# Shaping a minibinder against a histidine phosphatase family protein

A tryptophan on a loop is the landmark of this site, which also offers an arginine, a histidine and long stretches of loop backbone. The target is a histidine phosphatase family protein from unclassified Candidatus Hydrogenedentes, possibly just one domain of it.

Target sequence: MAVRVIYLVRHGQHDQDNPTGSELGGGLTPLGVKQAELTAKMISKKPISSIHSSSLNRADETARIIAREVPGISVQQTDLLWECIPAMTSKLQIEMPNYTTLQVSQDKQRADVAFRKYFKVAKRTDRHDVIVCHGNLIRYFVTVVLKAEASSWVRMDICNCGITQVLIQSEGDMAVLCHNDWSHLPKELRTSTLRPS

Starting 83-residue minibinder: MSAREVVQKLYKYLAEYIEKRDEESREKAKKQLRKLKEKGIVKNKKLEKLYNEIMDALNKGENVEEVASDLAAYLVEILGVGI

Predicted complex (target, then binder):
Amino acid sequence: MAVRVIYLVRHGQHDQDNPTGSELGGGLTPLGVKQAELTAKMISKKPISSIHSSSLNRADETARIIAREVPGISVQQTDLLWECIPAMTSKLQIEMPNYTTLQVSQDKQRADVAFRKYFKVAKRTDRHDVIVCHGNLIRYFVTVVLKAEASSWVRMDICNCGITQVLIQSEGDMAVLCHNDWSHLPKELRTSTLRPS
Amino acid sequence: MSAREVVQKLYKYLAEYIEKRDEESREKAKKQLRKLKEKGIVKNKKLEKLYNEIMDALNKGENVEEVASDLAAYLVEILGVGI
């Protein structure tokens, strides 16, 4: 009976100034590169079957650094894993008054397509899949696994290069093995959404 | 100021303009749009198109609700601005 372990990795710290002007956003800062390199060393200890990534530059760069430590595995990009806001709260609506209900619905629909694509039962052998993407999307996937209210995603912290592991058993049951594991990062390299540096 | 701070002020002033349609909120929104351009965020063709559409609509005193939503969605994707 085969199992799948999904390693959800939030991209490293990125350069919001986007100096190249790419439509796919900025790449990693020097700190973000260090975060990704340490993450690659931890991930390389696992029997990795595949590496998937959001096609946004910050996620792609993180995934390619990880792939350097996993011989024979190339990065598979997708737009399905782009950052989004898949559920709203009153507080977030105040901060983003222009983000419409239609946009949230479209974001949720795409996130749900991505969830169904990757969170599948393994067929023949155990699978270890790395998915490099974004803080809101990772937290949303956790709400789906836990069968929690979708807006609960805002109640979780997520570190740059924090690792979330989800087990998918052969009968389809899912469990969060850990969320936002940053133990591979020294204290000075830890950057997150909710915690002050 | 940081890109996040500029974007949050832009959202506020665009929302005020959508509600009030007054000169003050219009000019404040335009100032934040120019700051995003000055920071180099409006370098790509897609952001440049959204910038020009919003700026043109503001200059004409027109509705910006739909294009403001499009900009907000793209900034979430590209900058990770949000939470």

The structures, and whether each change helps or hurts binding, are computed predictions that no measurement has checked.

Substitutions and numbered positions always refer to the binder, while three-letter names such as Trp82 belong to the target unless marked otherwise. Initially, binder helix 4 runs past Tyr99, Trp82 and Arg58, helix 1 meets Met96 and Pro97, and positions 43 to 46 follow the loop from Pro19 to Glu23. Each candidate is built on and compared with the working design, the best so far.

## 1. Positions 69, 77 and 79

Serine 69 to tryptophan, glutamate 77 to tyrosine and leucine 79 to isoleucine, all in helix 4, give a predicted loss. The tyrosine adds a hydrogen bond to Asp107, but the tryptophan merely rests against Thr100, where serine bonded to both Thr100 and the Asn98 backbone. Losing those bonds may outweigh the addition.

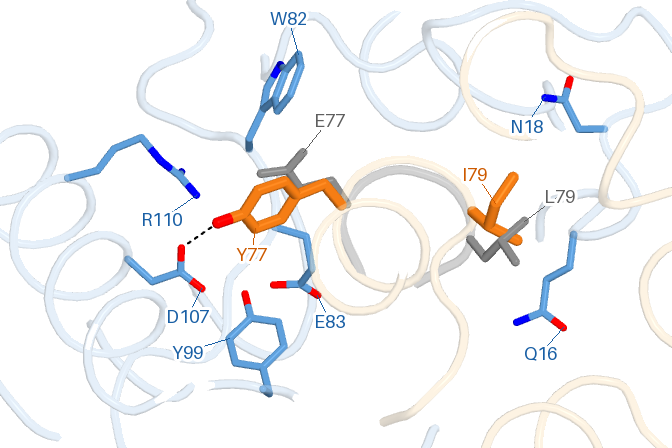
Glutamate 77 to tyrosine and leucine 79 to isoleucine, with old side chains gray, new ones orange, and target residues including Gln16, Trp82 and Asp107 blue. The close-ups each come from a single predicted structure, whose polar contacts are dashed; the description keeps to bonds found in a majority of the models.

## 2. Positions 44, 45 and 73

With asparagine 44 to methionine, lysine 45 to methionine and alanine 73 to leucine, the candidate ranks far lower. No reliable binding arrangement emerges, so only the old contacts offer clues. The asparagine lay along Gly21 to Glu23, and the alanine sat against Tyr99 and Gln103, where leucine may be too bulky.

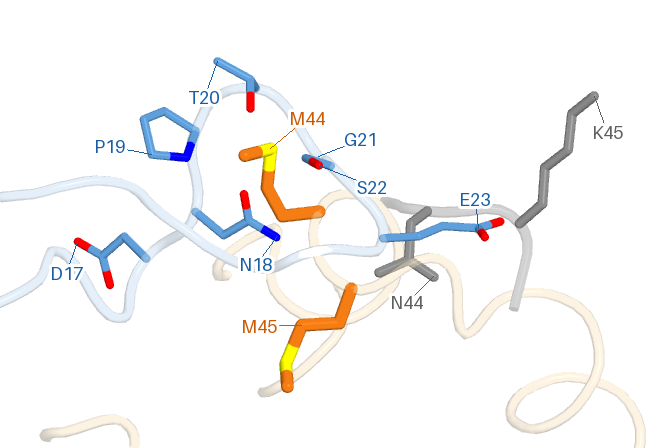
Asparagine 44 and lysine 45 to methionine, overlaid on the earlier pose beside Gly21, Ser22 and Glu23.

## 3. Position 77

Glutamate 77 to methionine brings a predicted gain. This helix 4 position keeps its backbone hydrogen bond to Arg58 and its packing against Trp82, and now reaches Leu56. A flexible, uncharged chain probably suits those nonpolar neighbours better than a carboxylate does. The methionine enters the working design.

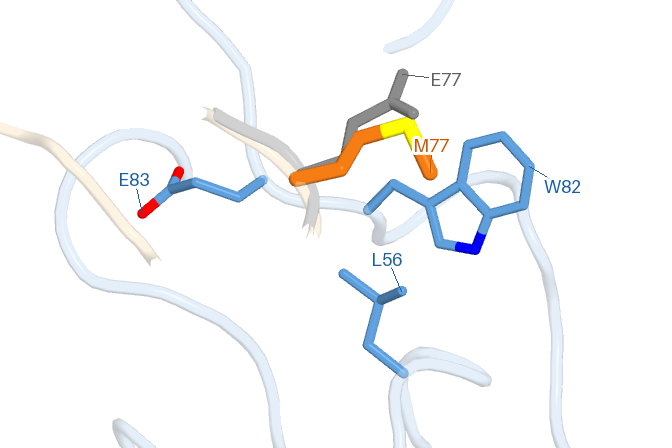
Glutamate 77 to methionine among Leu56, Trp82 and Glu83.

## 4. Positions 8, 14, 77 and 83

Glutamine 8 to asparagine, leucine 14 to glutamine, methionine 77 to glutamine and isoleucine 83 to tyrosine make a better predicted binder. In helix 1, position 8 only grazes Glu95, but position 14 gains a hydrogen bond to Asn98. Glutamine at 77 keeps methionine's contacts and also bonds to the Glu83 backbone. The terminal tyrosine extends its packing from Leu92 to Met96 and Trp153. The credit cannot be divided, and all four carry forward.

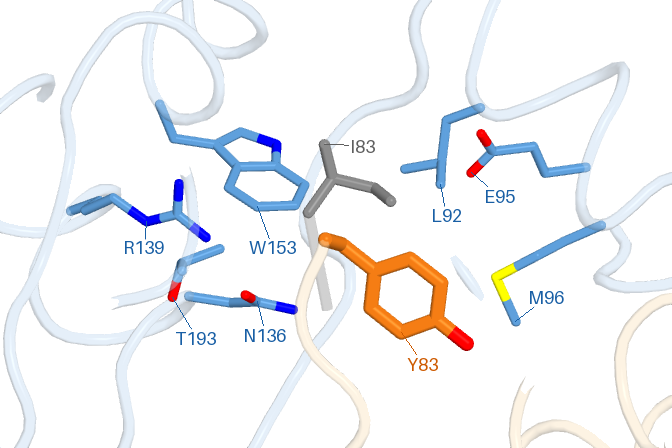
Isoleucine 83 to tyrosine with Leu92, Met96, Arg139 and Trp153.

## 5. Positions 74, 77 and 81

Tyrosine 74 to asparagine, glutamine 77 to aspartate and valine 81 to asparagine produce a large predicted loss. The complex cannot be modelled with confidence. The shorter helix 4 side chains plausibly fail to reach the Glu23 and Glu83 backbones, and aspartate returns a negative charge to position 77.

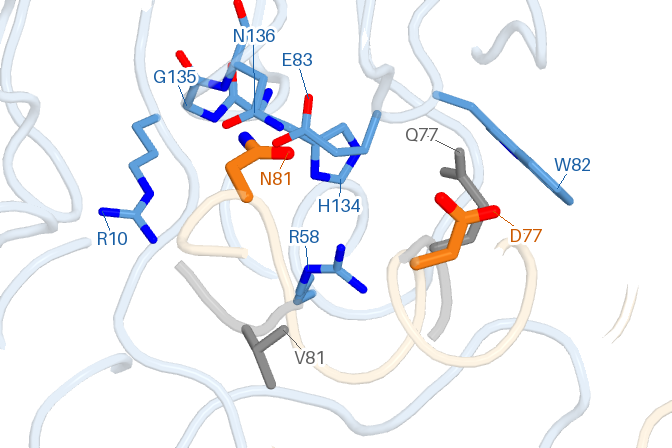
Glutamine 77 to aspartate and valine 81 to asparagine, superimposed on the earlier pose near Arg58, Trp82 and Glu83.

## 6. Positions 43, 44, 68 and 81

The candidate carrying lysine 43 to phenylalanine, asparagine 44 to glutamate, alanine 68 to threonine and valine 81 to alanine ranks lower. Loop positions 43 and 44 give up hydrogen bonds to the backbone of Asp17, Asn18 and Ser22, and the glutamate sits near the equally negative Glu23. New packing on Asn98 and Glu83 from the other two apparently cannot compensate.

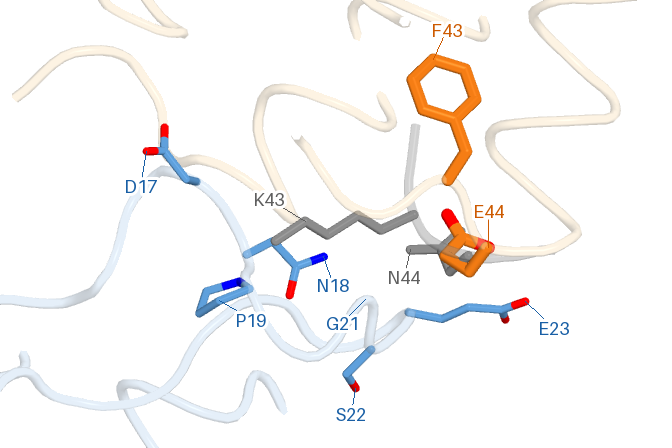
Asparagine 44 to glutamate and lysine 43 to phenylalanine beside Asp17, Ser22 and Glu23.

## 7. Position 15

Alanine 15 to isoleucine alone makes a far poorer predicted binder. This helix 1 residue still touches Pro97 and adds Asn98, so the contacts do not explain the drop. One possibility is that a branched side chain crowds a spot sized for a methyl group.

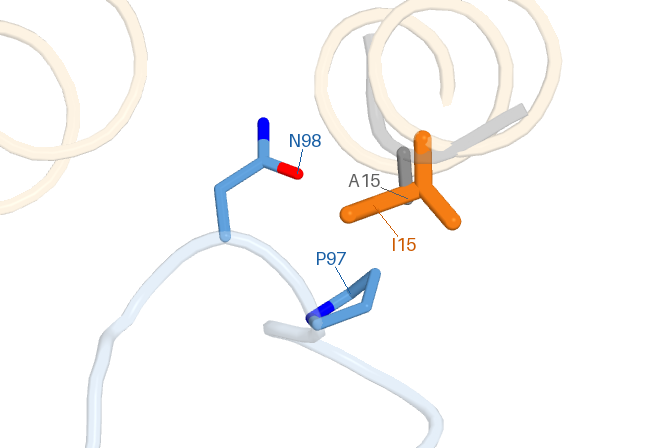
Alanine 15 to isoleucine against Pro97 and Asn98.

## 8. Positions 14, 69 and 78

Combining glutamine 14 to tyrosine, serine 69 to phenylalanine and isoleucine 78 to threonine leads to a large predicted loss, with no trustworthy placement of the binder. Aromatic rings replace two hydrogen-bonding partners of Asn98, a plausible cause, while threonine may weaken the packing on Gly25.

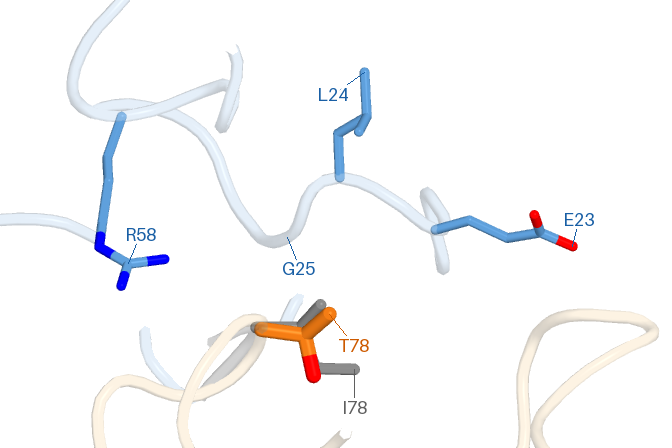
Isoleucine 78 to threonine near Glu23, Gly25 and Arg58.

## 9. Positions 13, 14, 77 and 83

Tyrosine 13 to lysine, glutamine 14 to arginine, glutamine 77 to lysine and tyrosine 83 to isoleucine together rank far lower. The binder shifts on the target. Lysine at 77 forms a salt bridge with Asp107, but approaches the positive Arg110 and loses Leu56 and Glu83. Positions 14 and 83 lose their bonds to Asn98 and Arg139, so the damage is probably shared.

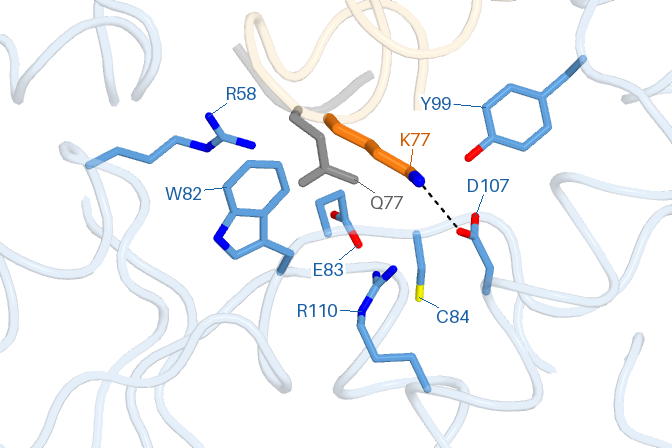
Glutamine 77 to lysine with Trp82, Asp107 and Arg110.

## 10. Position 80

Glycine 80 to aspartate leaves predicted binding essentially unchanged. Where the glycine in the binder's tail made only glancing contact, aspartate forms salt bridges with Arg10 and Arg58. Repulsion from nearby Glu83 and the cost of stripping water from a charge may cancel the benefit. The working design keeps glycine.

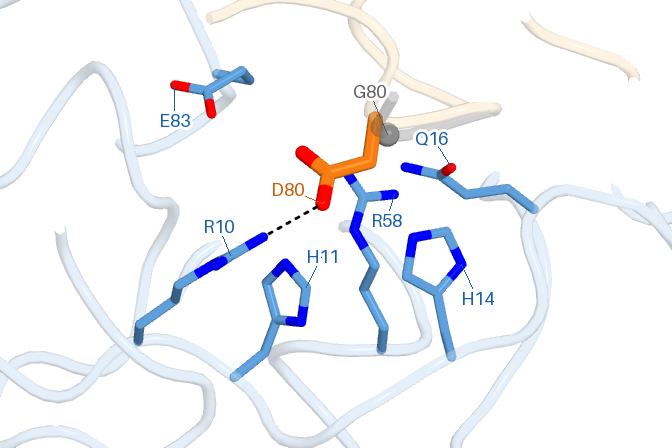
Glycine 80 to aspartate among Arg10, His14, Arg58 and Glu83.

## 11. Positions 4, 44, 76 and 78

Arginine 4 to asparagine, asparagine 44 to histidine, valine 76 to asparagine and isoleucine 78 to threonine yield a much poorer predicted binder. Position 44 no longer bonds to Ser22, 76 leaves Glu83 and Tyr99, and 78 hardly reaches Gly25. Making two nonpolar helix 4 residues polar likely loosens the fit, whereas position 4 is marginal both before and after.

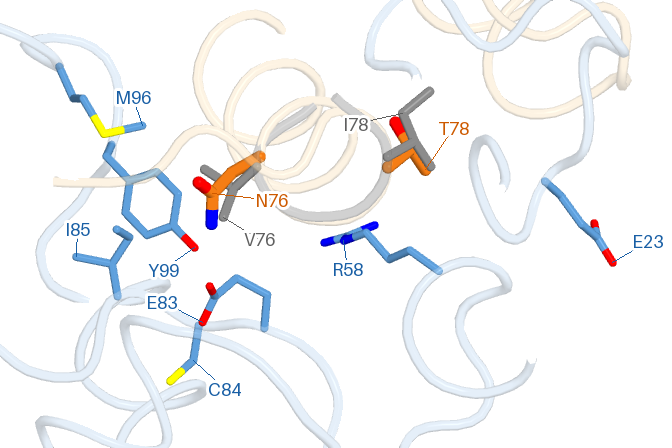
Valine 76 to asparagine and isoleucine 78 to threonine near Arg58, Ile85 and Tyr99.

## 12. Positions 65, 73 and 79

After glutamate 65 to aspartate, alanine 73 to arginine and leucine 79 to lysine, all in helix 4, the design ranks lower. The arginine adds hydrogen bonds to Gln103 and Gln106 and a salt bridge to Asp107. However, binder Ser69 loses its bond to Thr100 and binder Gln77 leaves Leu56, suggesting that the helix seats less well.

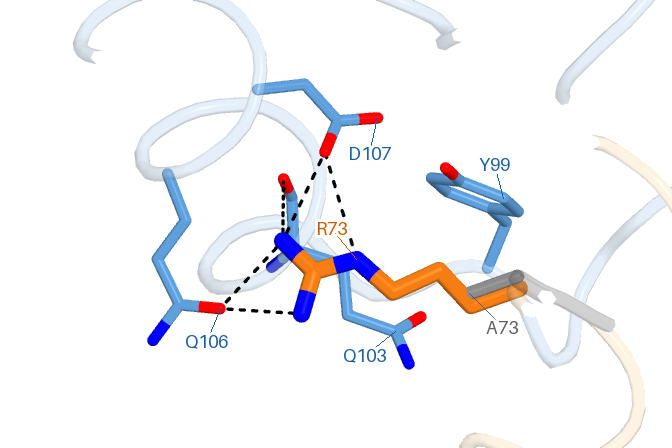
Alanine 73 to arginine with Tyr99, Gln103, Gln106 and Asp107.

## 13. Positions 13, 56, 80 and 83

Tyrosine 13 to leucine, aspartate 56 to glutamate, glycine 80 to proline and tyrosine 83 to isoleucine result in a predicted loss. Positions 13 and 56 make no lasting target contact, which points toward the tail. Proline rests on His14, but binder Leu79 loses its backbone bond there, and position 83 leaves Leu92, Met96 and Trp153.

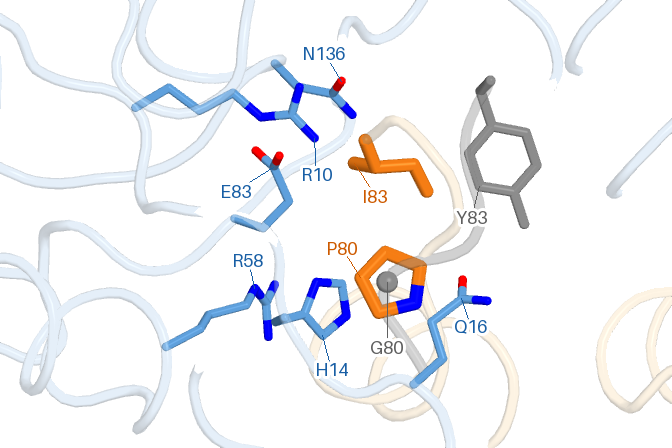
Tyrosine 83 to isoleucine and glycine 80 to proline near His14 and Asn136, with the old binder overlaid on the new pose.

## 14. Positions 56, 73, 80 and 83

With aspartate 56 to glutamate, alanine 73 to glutamate, glycine 80 to glutamate and tyrosine 83 to isoleucine, the predicted loss is large. Position 80 bridges to Arg10 and Arg58 but lies near Glu83, and position 73 brings its negative charge close to Asp107. Those repulsions, along with the missing tyrosine packing, probably outweigh the salt bridges.

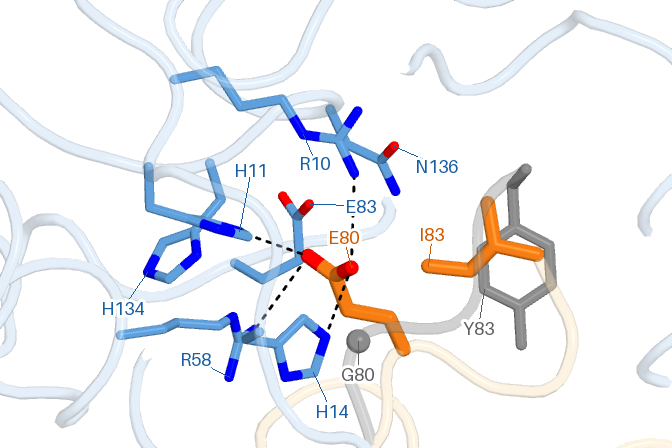
Glycine 80 to glutamate and tyrosine 83 to isoleucine with Arg10, Arg58, Glu83 and Asn136.

## 15. Positions 11, 44, 68 and 73

Tyrosine 11 to phenylalanine, asparagine 44 to glutamine, alanine 68 to glutamate and alanine 73 to isoleucine rank much lower as a set. The substituted positions keep most of their contacts, and 68 even bonds to Asn98. Elsewhere, binder Lys46 and Tyr74 lose hydrogen bonds to Glu23, and binder Ser69 loses its bond to Thr100. Extra bulk may be nudging these partners apart.

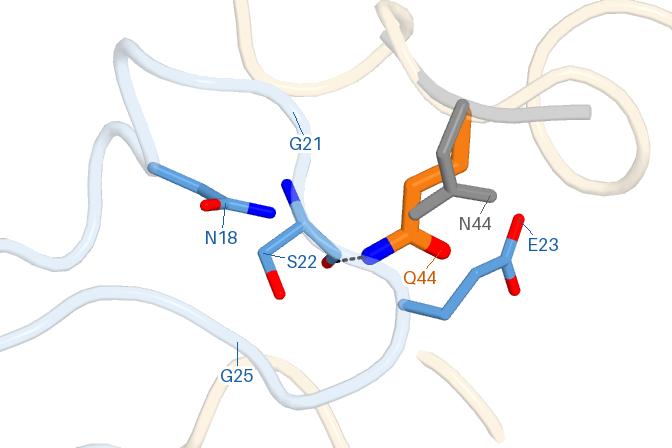
Asparagine 44 to glutamine beside Gly21, Ser22 and Glu23.

## 16. Positions 4, 11 and 81

Arginine 4 to lysine, tyrosine 11 to serine and valine 81 to isoleucine give a candidate that ranks higher. The tyrosine in helix 1 lay on Met96 and Pro97, whereas serine keeps Met96 and bonds to both the backbone and side chain of Asn98. Binder Asn8 and Lys12 now pack against Glu95 and Pro97, as if the helix settles closer. Positions 4 and 81 stay peripheral, so serine is a plausible contributor, though it is not tested alone. All three join the working design.

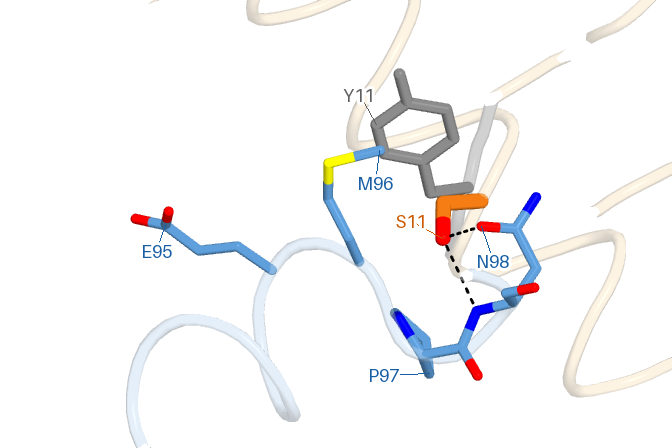
Tyrosine 11 to serine with Met96, Pro97 and Asn98.

## 17. Positions 8, 12 and 79

Asparagine 8 to glutamate, lysine 12 to glutamate and leucine 79 to phenylalanine make a poorer predicted binder. Position 8 places a negative charge beside Glu95, and position 12 mostly lets go of Pro97. The phenylalanine adds packing on Gln16 and Pro19, seemingly too little to offset a more acidic helix 1.

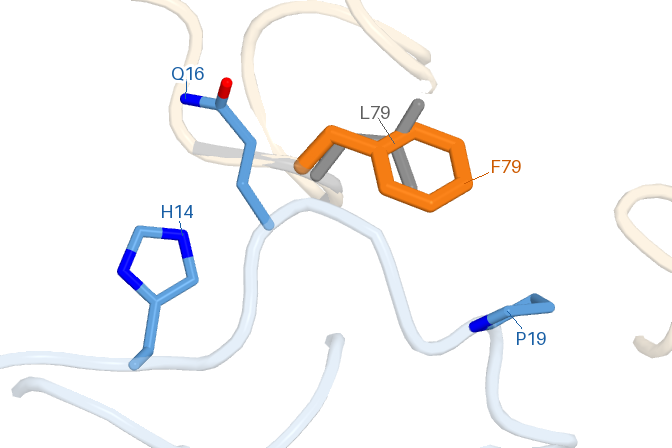
Leucine 79 to phenylalanine near His14, Gln16 and Pro19.

## 18. Positions 8, 11, 43 and 79

For asparagine 8 to glutamate, serine 11 to tyrosine, lysine 43 to tyrosine and leucine 79 to phenylalanine, the outcome is a predicted loss. Position 8 leaves Glu95, position 11 gives up serine's side-chain bonding to Asn98, and position 43 trades its bond to the Pro19 backbone for packing. Rings appear to be poor replacements for these polar contacts.

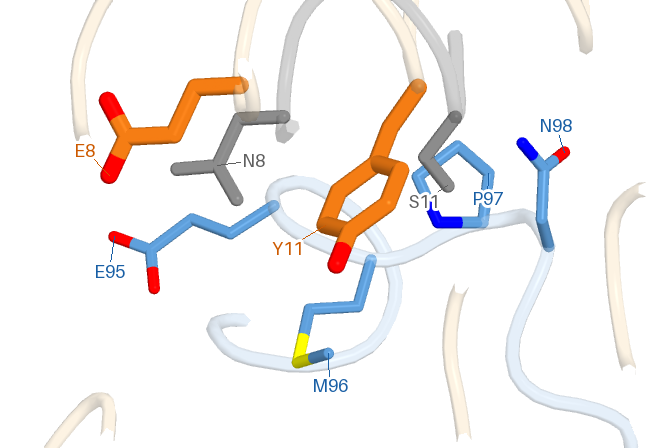
Serine 11 to tyrosine and asparagine 8 to glutamate beside Glu95, Met96, Pro97 and Asn98.

## What the target wants from a binder

Candidate 16 is the best overall, a far better predicted binder than the start, with a confidently modelled interface. It differs from the start at binder Lys4, Asn8, Ser11, Gln14, Gln77, Ile81 and Tyr83.

Final sequence: MSAKEVVNKLSKYQAEYIEKRDEESREKAKKQLRKLKEKGIVKNKKLEKLYNEIMDALNKGENVEEVASDLAAYLVQILGIGY

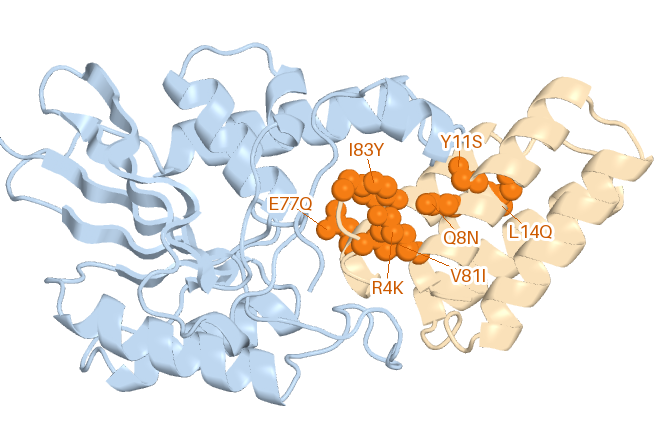
The final complex, with the target pale blue, the binder pale orange and side chains that differ from the start as orange spheres.

The predictions favor neutral hydrogen-bonding side chains around Asn98 and Thr100, namely serine at positions 11 and 69 and glutamine at 14. Position 77 does best with a long, uncharged chain that covers Leu56 and Trp82, with glutamine also reaching the Glu83 backbone. Tyrosine at 83 suits Leu92 and Met96, and positions 76 and 78 appear best left nonpolar. Binder Lys43, Asn44, Lys46 and Tyr74 hold the loop from Pro19 to Glu23, while the backbone at positions 77, 79 and 80 anchors to Arg58 and His14.

The predictions also favor keeping alanine at 15 and, less certainly, at 73, where every larger residue appears in a lower-ranked combination. They argue against acidic side chains facing Glu23, Glu95 or Asp107, and against aromatic rings at 43 or 69. Only positions 15, 77 and 80 are tested singly, so the other preferences are inferences. New salt bridges never bring a predicted gain here, and preserving close fit and hydrogen bonds to the target's loops looks more useful than adding charge.